# Editing a minibinder against DNA polymerase III subunit chi

A phenylalanine sits in a surface loop of DNA polymerase III subunit chi, offering its aromatic ring to a prospective partner. Around it lie a proline, a tryptophan, another phenylalanine and several acidic side chains. This mixed surface was the site for an 85-residue minibinder.

Target sequence: MTEVLFYHLEHKPLDVVLPELLEKCFERDWKVYIQCQNKTSAQKIDKQLWSYKADSFLPHGLDDAPQGQRKNFDKEEYAQLQPILIGAEAHNPNNSSVRFLLEGSDVATEDIAQYQRVIVMFDGADEQSVNIARSQWKKFKALSGDVLSAITYWQQGASGRWEKMA

Starting binder sequence: MKKVKDIKFDPDVRASVKFESPDGNTKMIVAKPAPNRFLVSVLDGDEKFWIIVKSLEELMKTLEELVEKYGLEFVSMREGSKFKN

All structures and binding effects described here were computed, and none was measured in an experiment.

In the starting model, the binder met the target mainly through its strands. Binder I29 lay against target W50, F57 and P59, while binder R78 reached target E23, F26 and F57. The binder's own W50, along with its L39 and I52, contacted target Y78. In each round, a script edited the incumbent, the best design so far, and the variant was compared with it. Edits always refer to binder positions.

## Round 1: K54Y

The loop edit K54Y ranked far lower than the starting design, which remained the incumbent. The lysine had only grazed target E77, yet the tyrosine variant could not be placed reliably on the target. Removing a positive charge near a glutamate may have mattered, but so faint a contact does not explain so large a loss.

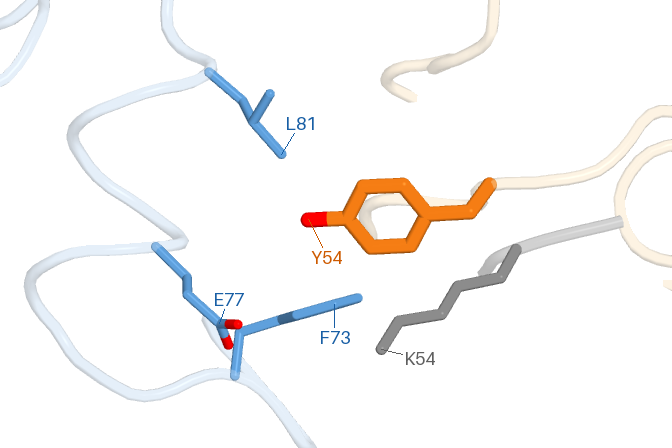
K54Y near target F73, E77 and L81, with the old side chain in gray, the new one in orange and target residues in blue. These views use one predicted model apiece and draw its polar contacts as dashes; some don't hold up in repeat predictions, and the text doesn't count them.

## Round 2: R37Q, S76I and R78I

Together, R37Q, S76I and R78I were predicted to weaken binding severely and were discarded. Binder R37, in a loop, had formed a salt bridge with target E77. On strand 5, binder R78 had paired with target E23, and binder S76 had brushed target D55 and F57. The variant had no dependable bound arrangement. Neither glutamine nor isoleucine can replace a salt bridge, which suggests a cause without singling out an edit.

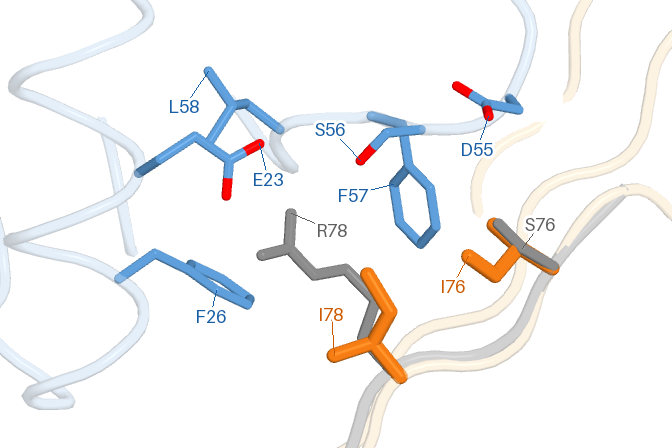
R78I and S76I, overlaid on the earlier design's pose, near target E23, F26, D55 and F57.

## Round 3: S76A

With S76A, the modelled interface improved, and the variant became the incumbent. Where serine had only skimmed target D55 and F57, alanine rested against the F57 ring, although neighbouring binder V75 lost its contact with target D55. Dropping the hydroxyl probably gave the ring a better nonpolar partner without adding bulk.

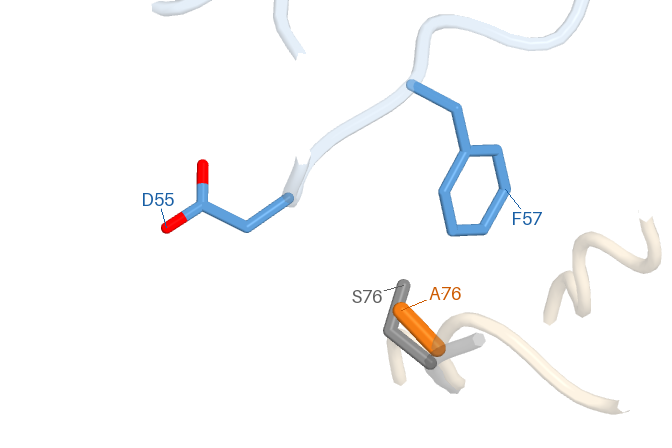
S76A beside target D55 and F57.

## Round 4: L39F, R78G and S81Q

The combination of L39F, R78G and S81Q ranked far lower and was set aside. Binder L39 on strand 3 had touched target Y78 and Q82, and binder S81 on strand 5 had hydrogen-bonded to target D29. Glycine removed the entire side chain that had reached from binder position 78 to target E23, F26 and F57. No trustworthy complex emerged, and the damage could not be divided among the edits.

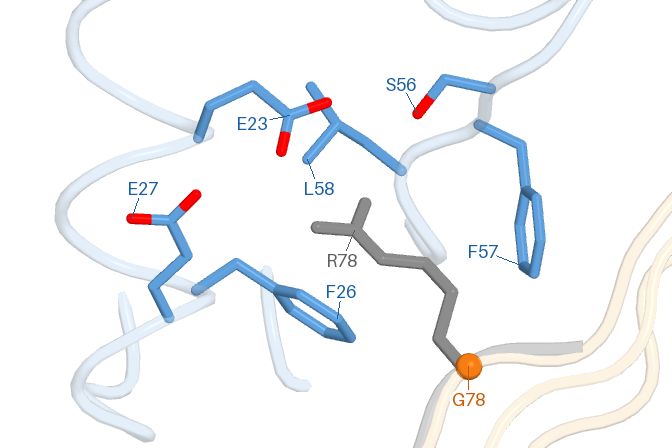
R78G, superimposed on the earlier design's pose, with target E23, F26 and F57.

## Round 5: S16H

S16H, on strand 1, was predicted to diminish binding, so serine stayed. The serine had contacted target F57, whereas histidine also reached target F26 and P59. Farther away, binder W50 gained contacts with target Q69 and D74 but left A65, and binder I52 parted from target Y78. The larger ring may have shifted how the sheet sat, illustrating that added local contact need not benefit the whole interface.

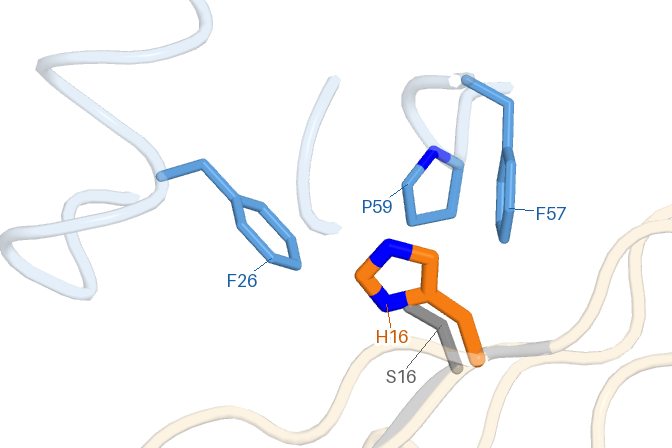
S16H among target F26, F57 and P59.

## Round 6: R78W

Under R78W, the modelled interface deteriorated sharply, and the edit was rejected. Tryptophan still lay against target F26 and F57, but the salt bridge to target E23 and the hydrogen bond to the F57 backbone were gone. A new hydrogen bond from binder K18 to the backbone of target S56 did not compensate. Arginine apparently suited this spot because it combines a long nonpolar stem with a charged, hydrogen-bonding tip.

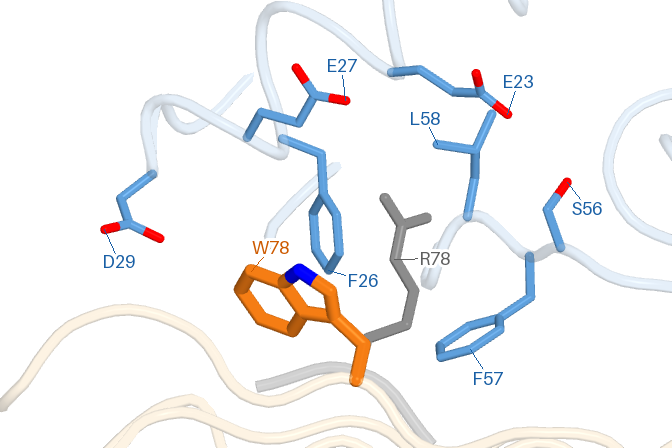
R78W with target E23, F26, S56 and F57.

## Round 7: K27E, L43F and W50I

The variant carrying K27E, L43F and W50I ranked far below the incumbent and was dropped. On strand 2, binder E27 kept the lysine's contact with target W50 but lost S51. On strand 3, binder F43 touched target K47 as well as W50. On strand 4, binder I50 retained target F73 and Y78 and made backbone hydrogen bonds with Q69 and K71, but gave up A65 and P66. Binder L39 and I52 both lost target Y78, a plausible cost that could not be traced to any single edit.

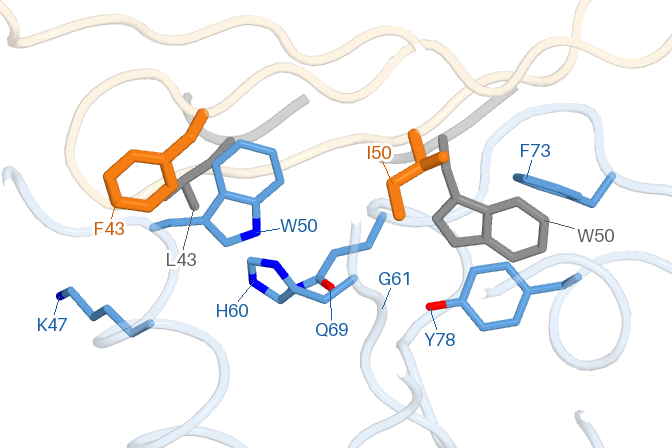
Binder edits W50I and L43F near target K47, W50, Q69, F73 and Y78.

## Round 8: R78A

R78A was predicted to weaken binding greatly, and arginine was retained. With only a methyl group in place of the side chain that had engaged target E23, F26 and F57, the binder had no convincing placement. Since both a small and a large neutral replacement had fared badly on their own, arginine's polar interactions appeared central to the interface.

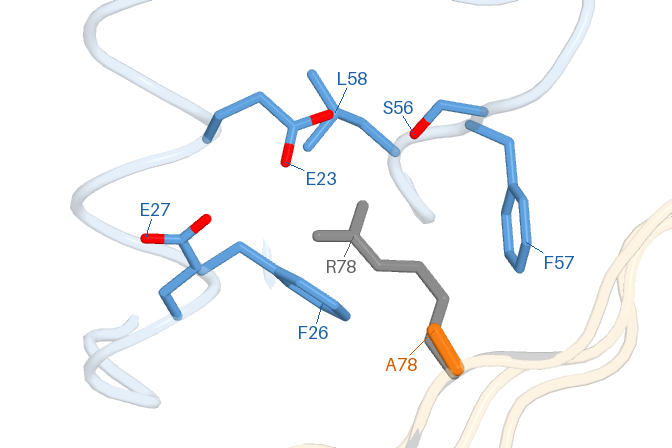
R78A, laid over the earlier design's pose, beside target E23, F26 and F57.

## Round 9: A31G

The strand 2 edit A31G ranked lower and was not kept. Alanine had made glancing contact with target P59, while glycine made no lasting contact, and binder W50 lost target A65 and P66. Even a methyl group may have helped fill this space. Glycine's flexibility could also have loosened the strand.

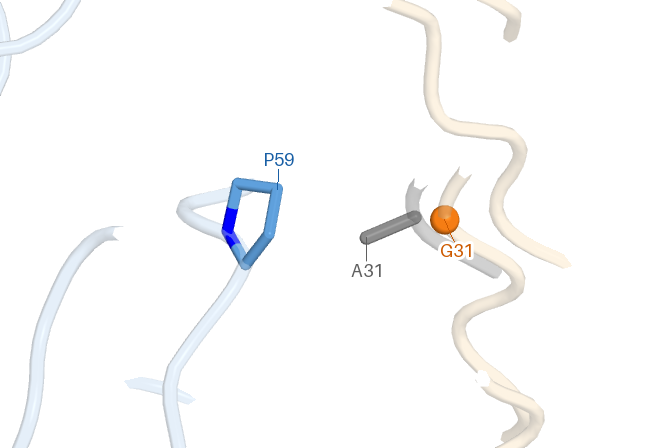
A31G next to target P59.

## Round 10: A31M, R37M and G80A

When A31M, R37M and G80A were combined, the modelled interface deteriorated, leaving the incumbent in place. Binder M31 reached farther than alanine, settling against target P59 and P83. Binder M37 preserved contact with target L81 but forfeited the salt bridge to E77, and binder A80, like glycine, scarcely met target D29. Contacts also shifted elsewhere, with binder I52 losing target Y78. The missing charge pair may have outweighed the added packing, though the edits were not separated.

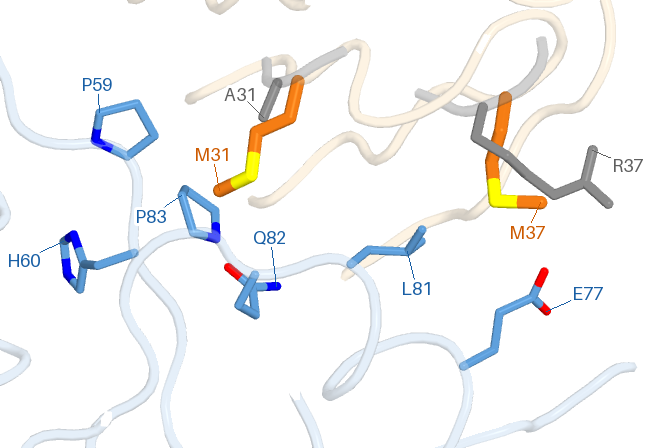
R37M and A31M with target P59, E77, L81 and P83.

## Round 11: W50F

W50F was predicted to strengthen binding and joined S76A in the incumbent. Like tryptophan, the binder's phenylalanine nestled against target P66, F73 and Y78. It no longer touched target A65, but its backbone gained a hydrogen bond to target Q69. The smaller ring perhaps preserved the aromatic packing while letting strand 4 sit more comfortably beside the target loop.

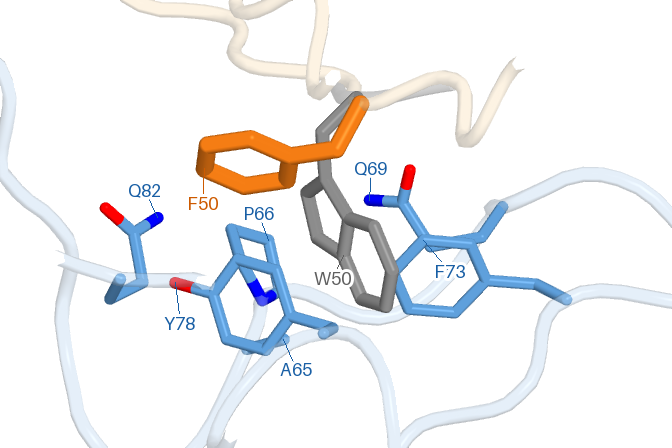
Binder edit W50F among target A65, P66, Q69, F73 and Y78.

## Round 12: I29V

I29V, on strand 2, ranked far lower, so isoleucine remained. Valine still touched target W50 and P59 but no longer reached F57. Binder A31 gained contact with target P59, and binder L39 lost target Q82. Valine is only one carbon smaller, which suggests that isoleucine's reach across this hydrophobic patch was important.

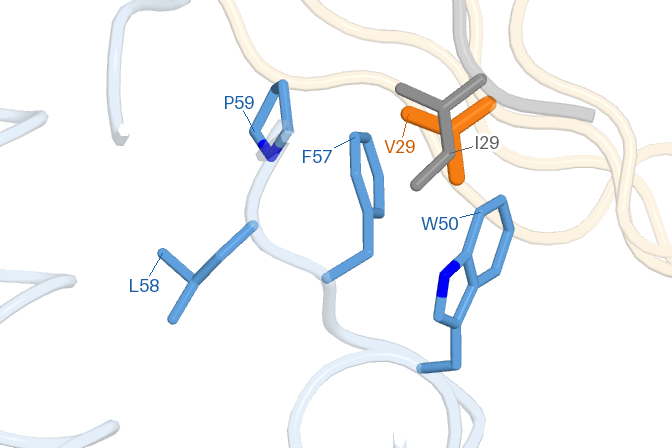
I29V facing target W50, F57 and P59.

## Round 13: K2I, A31L and L59V

K2I, A31L and L59V together were predicted to boost binding, and all were carried forward. Binder L31 fitted against target P59 and P83, where alanine had hardly reached P59. Binder positions 2, in a loop, and 59, in the helix, had no persistent target contact before or after. The gain came despite the loss of a salt bridge that binder K54 had made with target E77 in the previous incumbent. Leucine against the nonpolar proline rings is the most visible explanation, but the other edits may have contributed through the binder's fold.

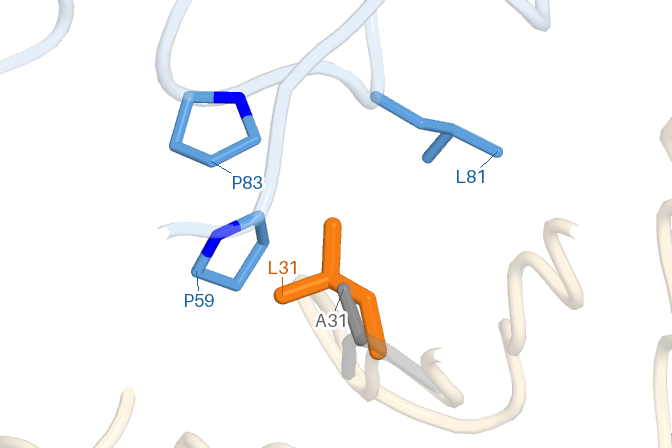
A31L near target P59, L81 and P83.

## Round 14: I29P, K48E and F50H

With I29P, K48E and F50H, the modelled interface deteriorated greatly, and none was adopted. Binder P29 kept target W50 but lost F57 and P59. Binder E48 touched target P66 in place of the lysine's salt bridge to D46. Binder H50 stayed against target F73 and Y78 but lacked the backbone hydrogen bonds to Q67 and Q69 seen in the incumbent. A proline within a strand, a reversed charge and a more polar ring could each have done harm.

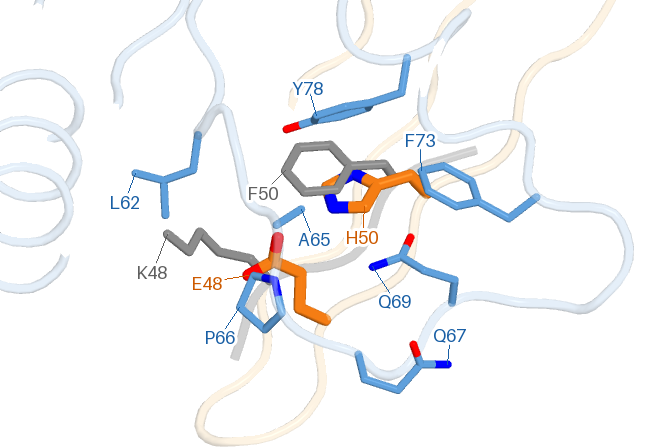
F50H and K48E with target P66, Q67, Q69, F73 and Y78.

## Round 15: I51T

I51T, on strand 4, was predicted to diminish binding and was discarded. Isoleucine had leaned on target Q69 and R70, whereas threonine only brushed R70 and F73. Adjacent binder F50 lost its backbone-to-backbone pairing with target Q67 and Q69, though it formed a different hydrogen bond to Q69. The larger nonpolar side chain probably helped hold the target loop alongside the strand.

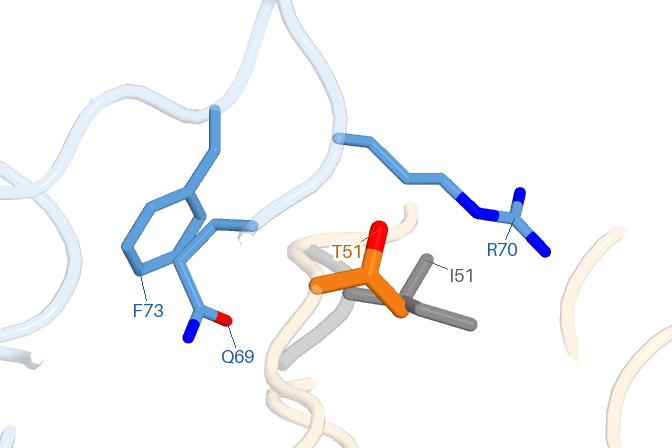
I51T beside target Q69, R70 and F73.

## Round 16: F50Y

F50Y ranked about level with the incumbent, which kept its phenylalanine. Tyrosine made the same contacts with target P66, F73 and Y78 and the same backbone hydrogen bonds with Q67 and Q69. The added hydroxyl seemed to be tolerated without offering any advantage.

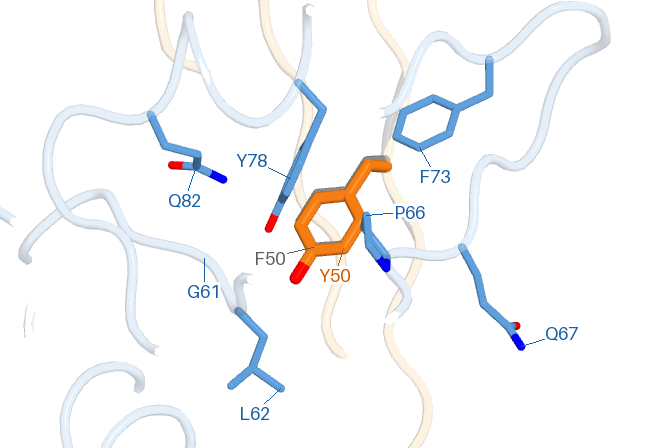
F50Y among target P66, Q67, F73 and Y78.

## Round 17: I29L

I29L was predicted to weaken binding substantially, and the incumbent stood. Leucine maintained contact with target W50 and F57 but lost P59. Because leucine and isoleucine are isomers, the result points to branching rather than size. Valine had missed one part of the patch and leucine missed another, while isoleucine spanned it.

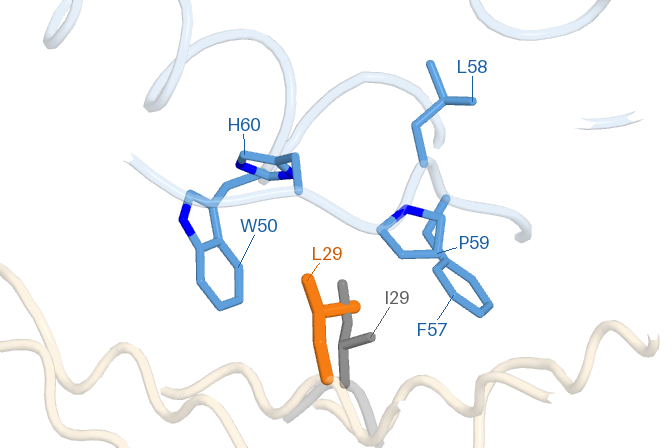
I29L facing target W50, F57 and P59.

## Round 18: L31G, E65L and R78Q

The set L31G, E65L and R78Q ranked far lower and was rejected. The edits removed the leucine lying against target P59 and P83, a helix glutamate paired with target R70, and the arginine paired with target E23. No credible binding geometry resulted. This agreed with the earlier sensitivity of binder positions 31 and 78, but left the separate effect of E65L unknown.

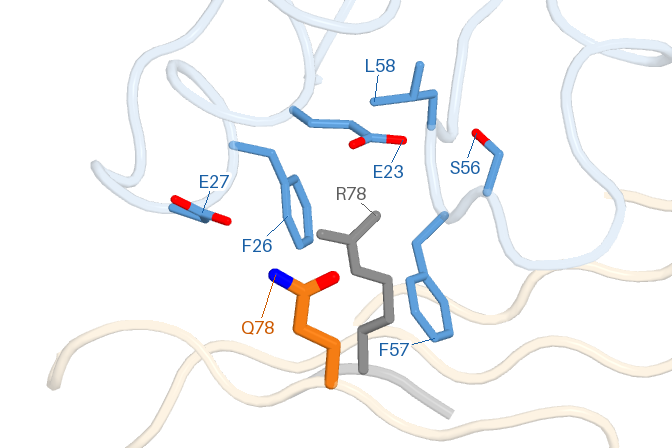
R78Q, overlaid on the earlier design's pose, near target E23, F26 and F57.

## The design with K2I, A31L, W50F, L59V and S76A

The best design overall came from round 13 and carried K2I, A31L, W50F, L59V and S76A. It ranked far higher than the starting design, and its interface was predicted with confidence.

Final binder sequence: MIKVKDIKFDPDVRASVKFESPDGNTKMIVLKPAPNRFLVSVLDGDEKFFIIVKSLEEVMKTLEELVEKYGLEFVAMREGSKFKN

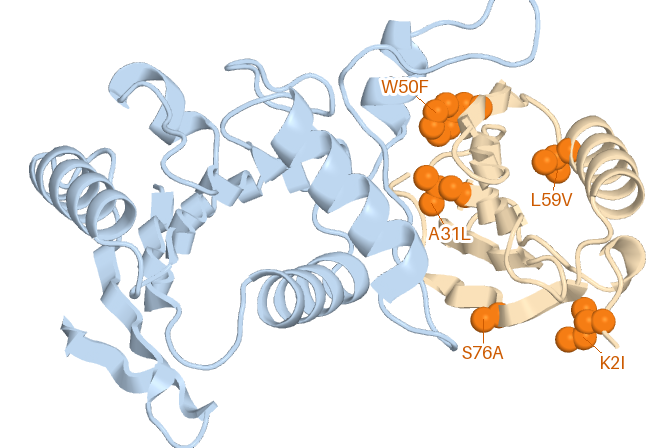
The whole final complex, with the target in pale blue, the binder in pale orange and side chains that differ from the start as orange spheres.

## What the target wants from a binder

Around target F57, the predictions favor arginine at binder position 78, where it can lie against target F26 and F57 while pairing with E23, and isoleucine at binder position 29, spanning target W50, F57 and P59. Small side chains suited the nearby binder positions, with alanine preferred to serine at 76 and serine to histidine at 16. Leucine at binder position 31 covered target P59 and P83, although its benefit was seen only alongside other edits.

Near target F73 and Y78, the predictions favor phenylalanine or tyrosine at binder position 50 and isoleucine at 51, with the strand's backbone paired to target Q67 and Q69. Complementary charges completed the modelled interface: binder R37 with target E77, binder K48 with target D46, and binder E58 and E65 with target R70. None of those charges was tested alone.

The predictions argue most strongly against replacing binder R78, reshaping binder I29 even conservatively, or putting tyrosine at binder position 54. They also disfavor glycine at binder position 31 and threonine at 51. Overall, they favor closely fitting nonpolar side chains that leave the arginine anchor and the backbone pairing intact.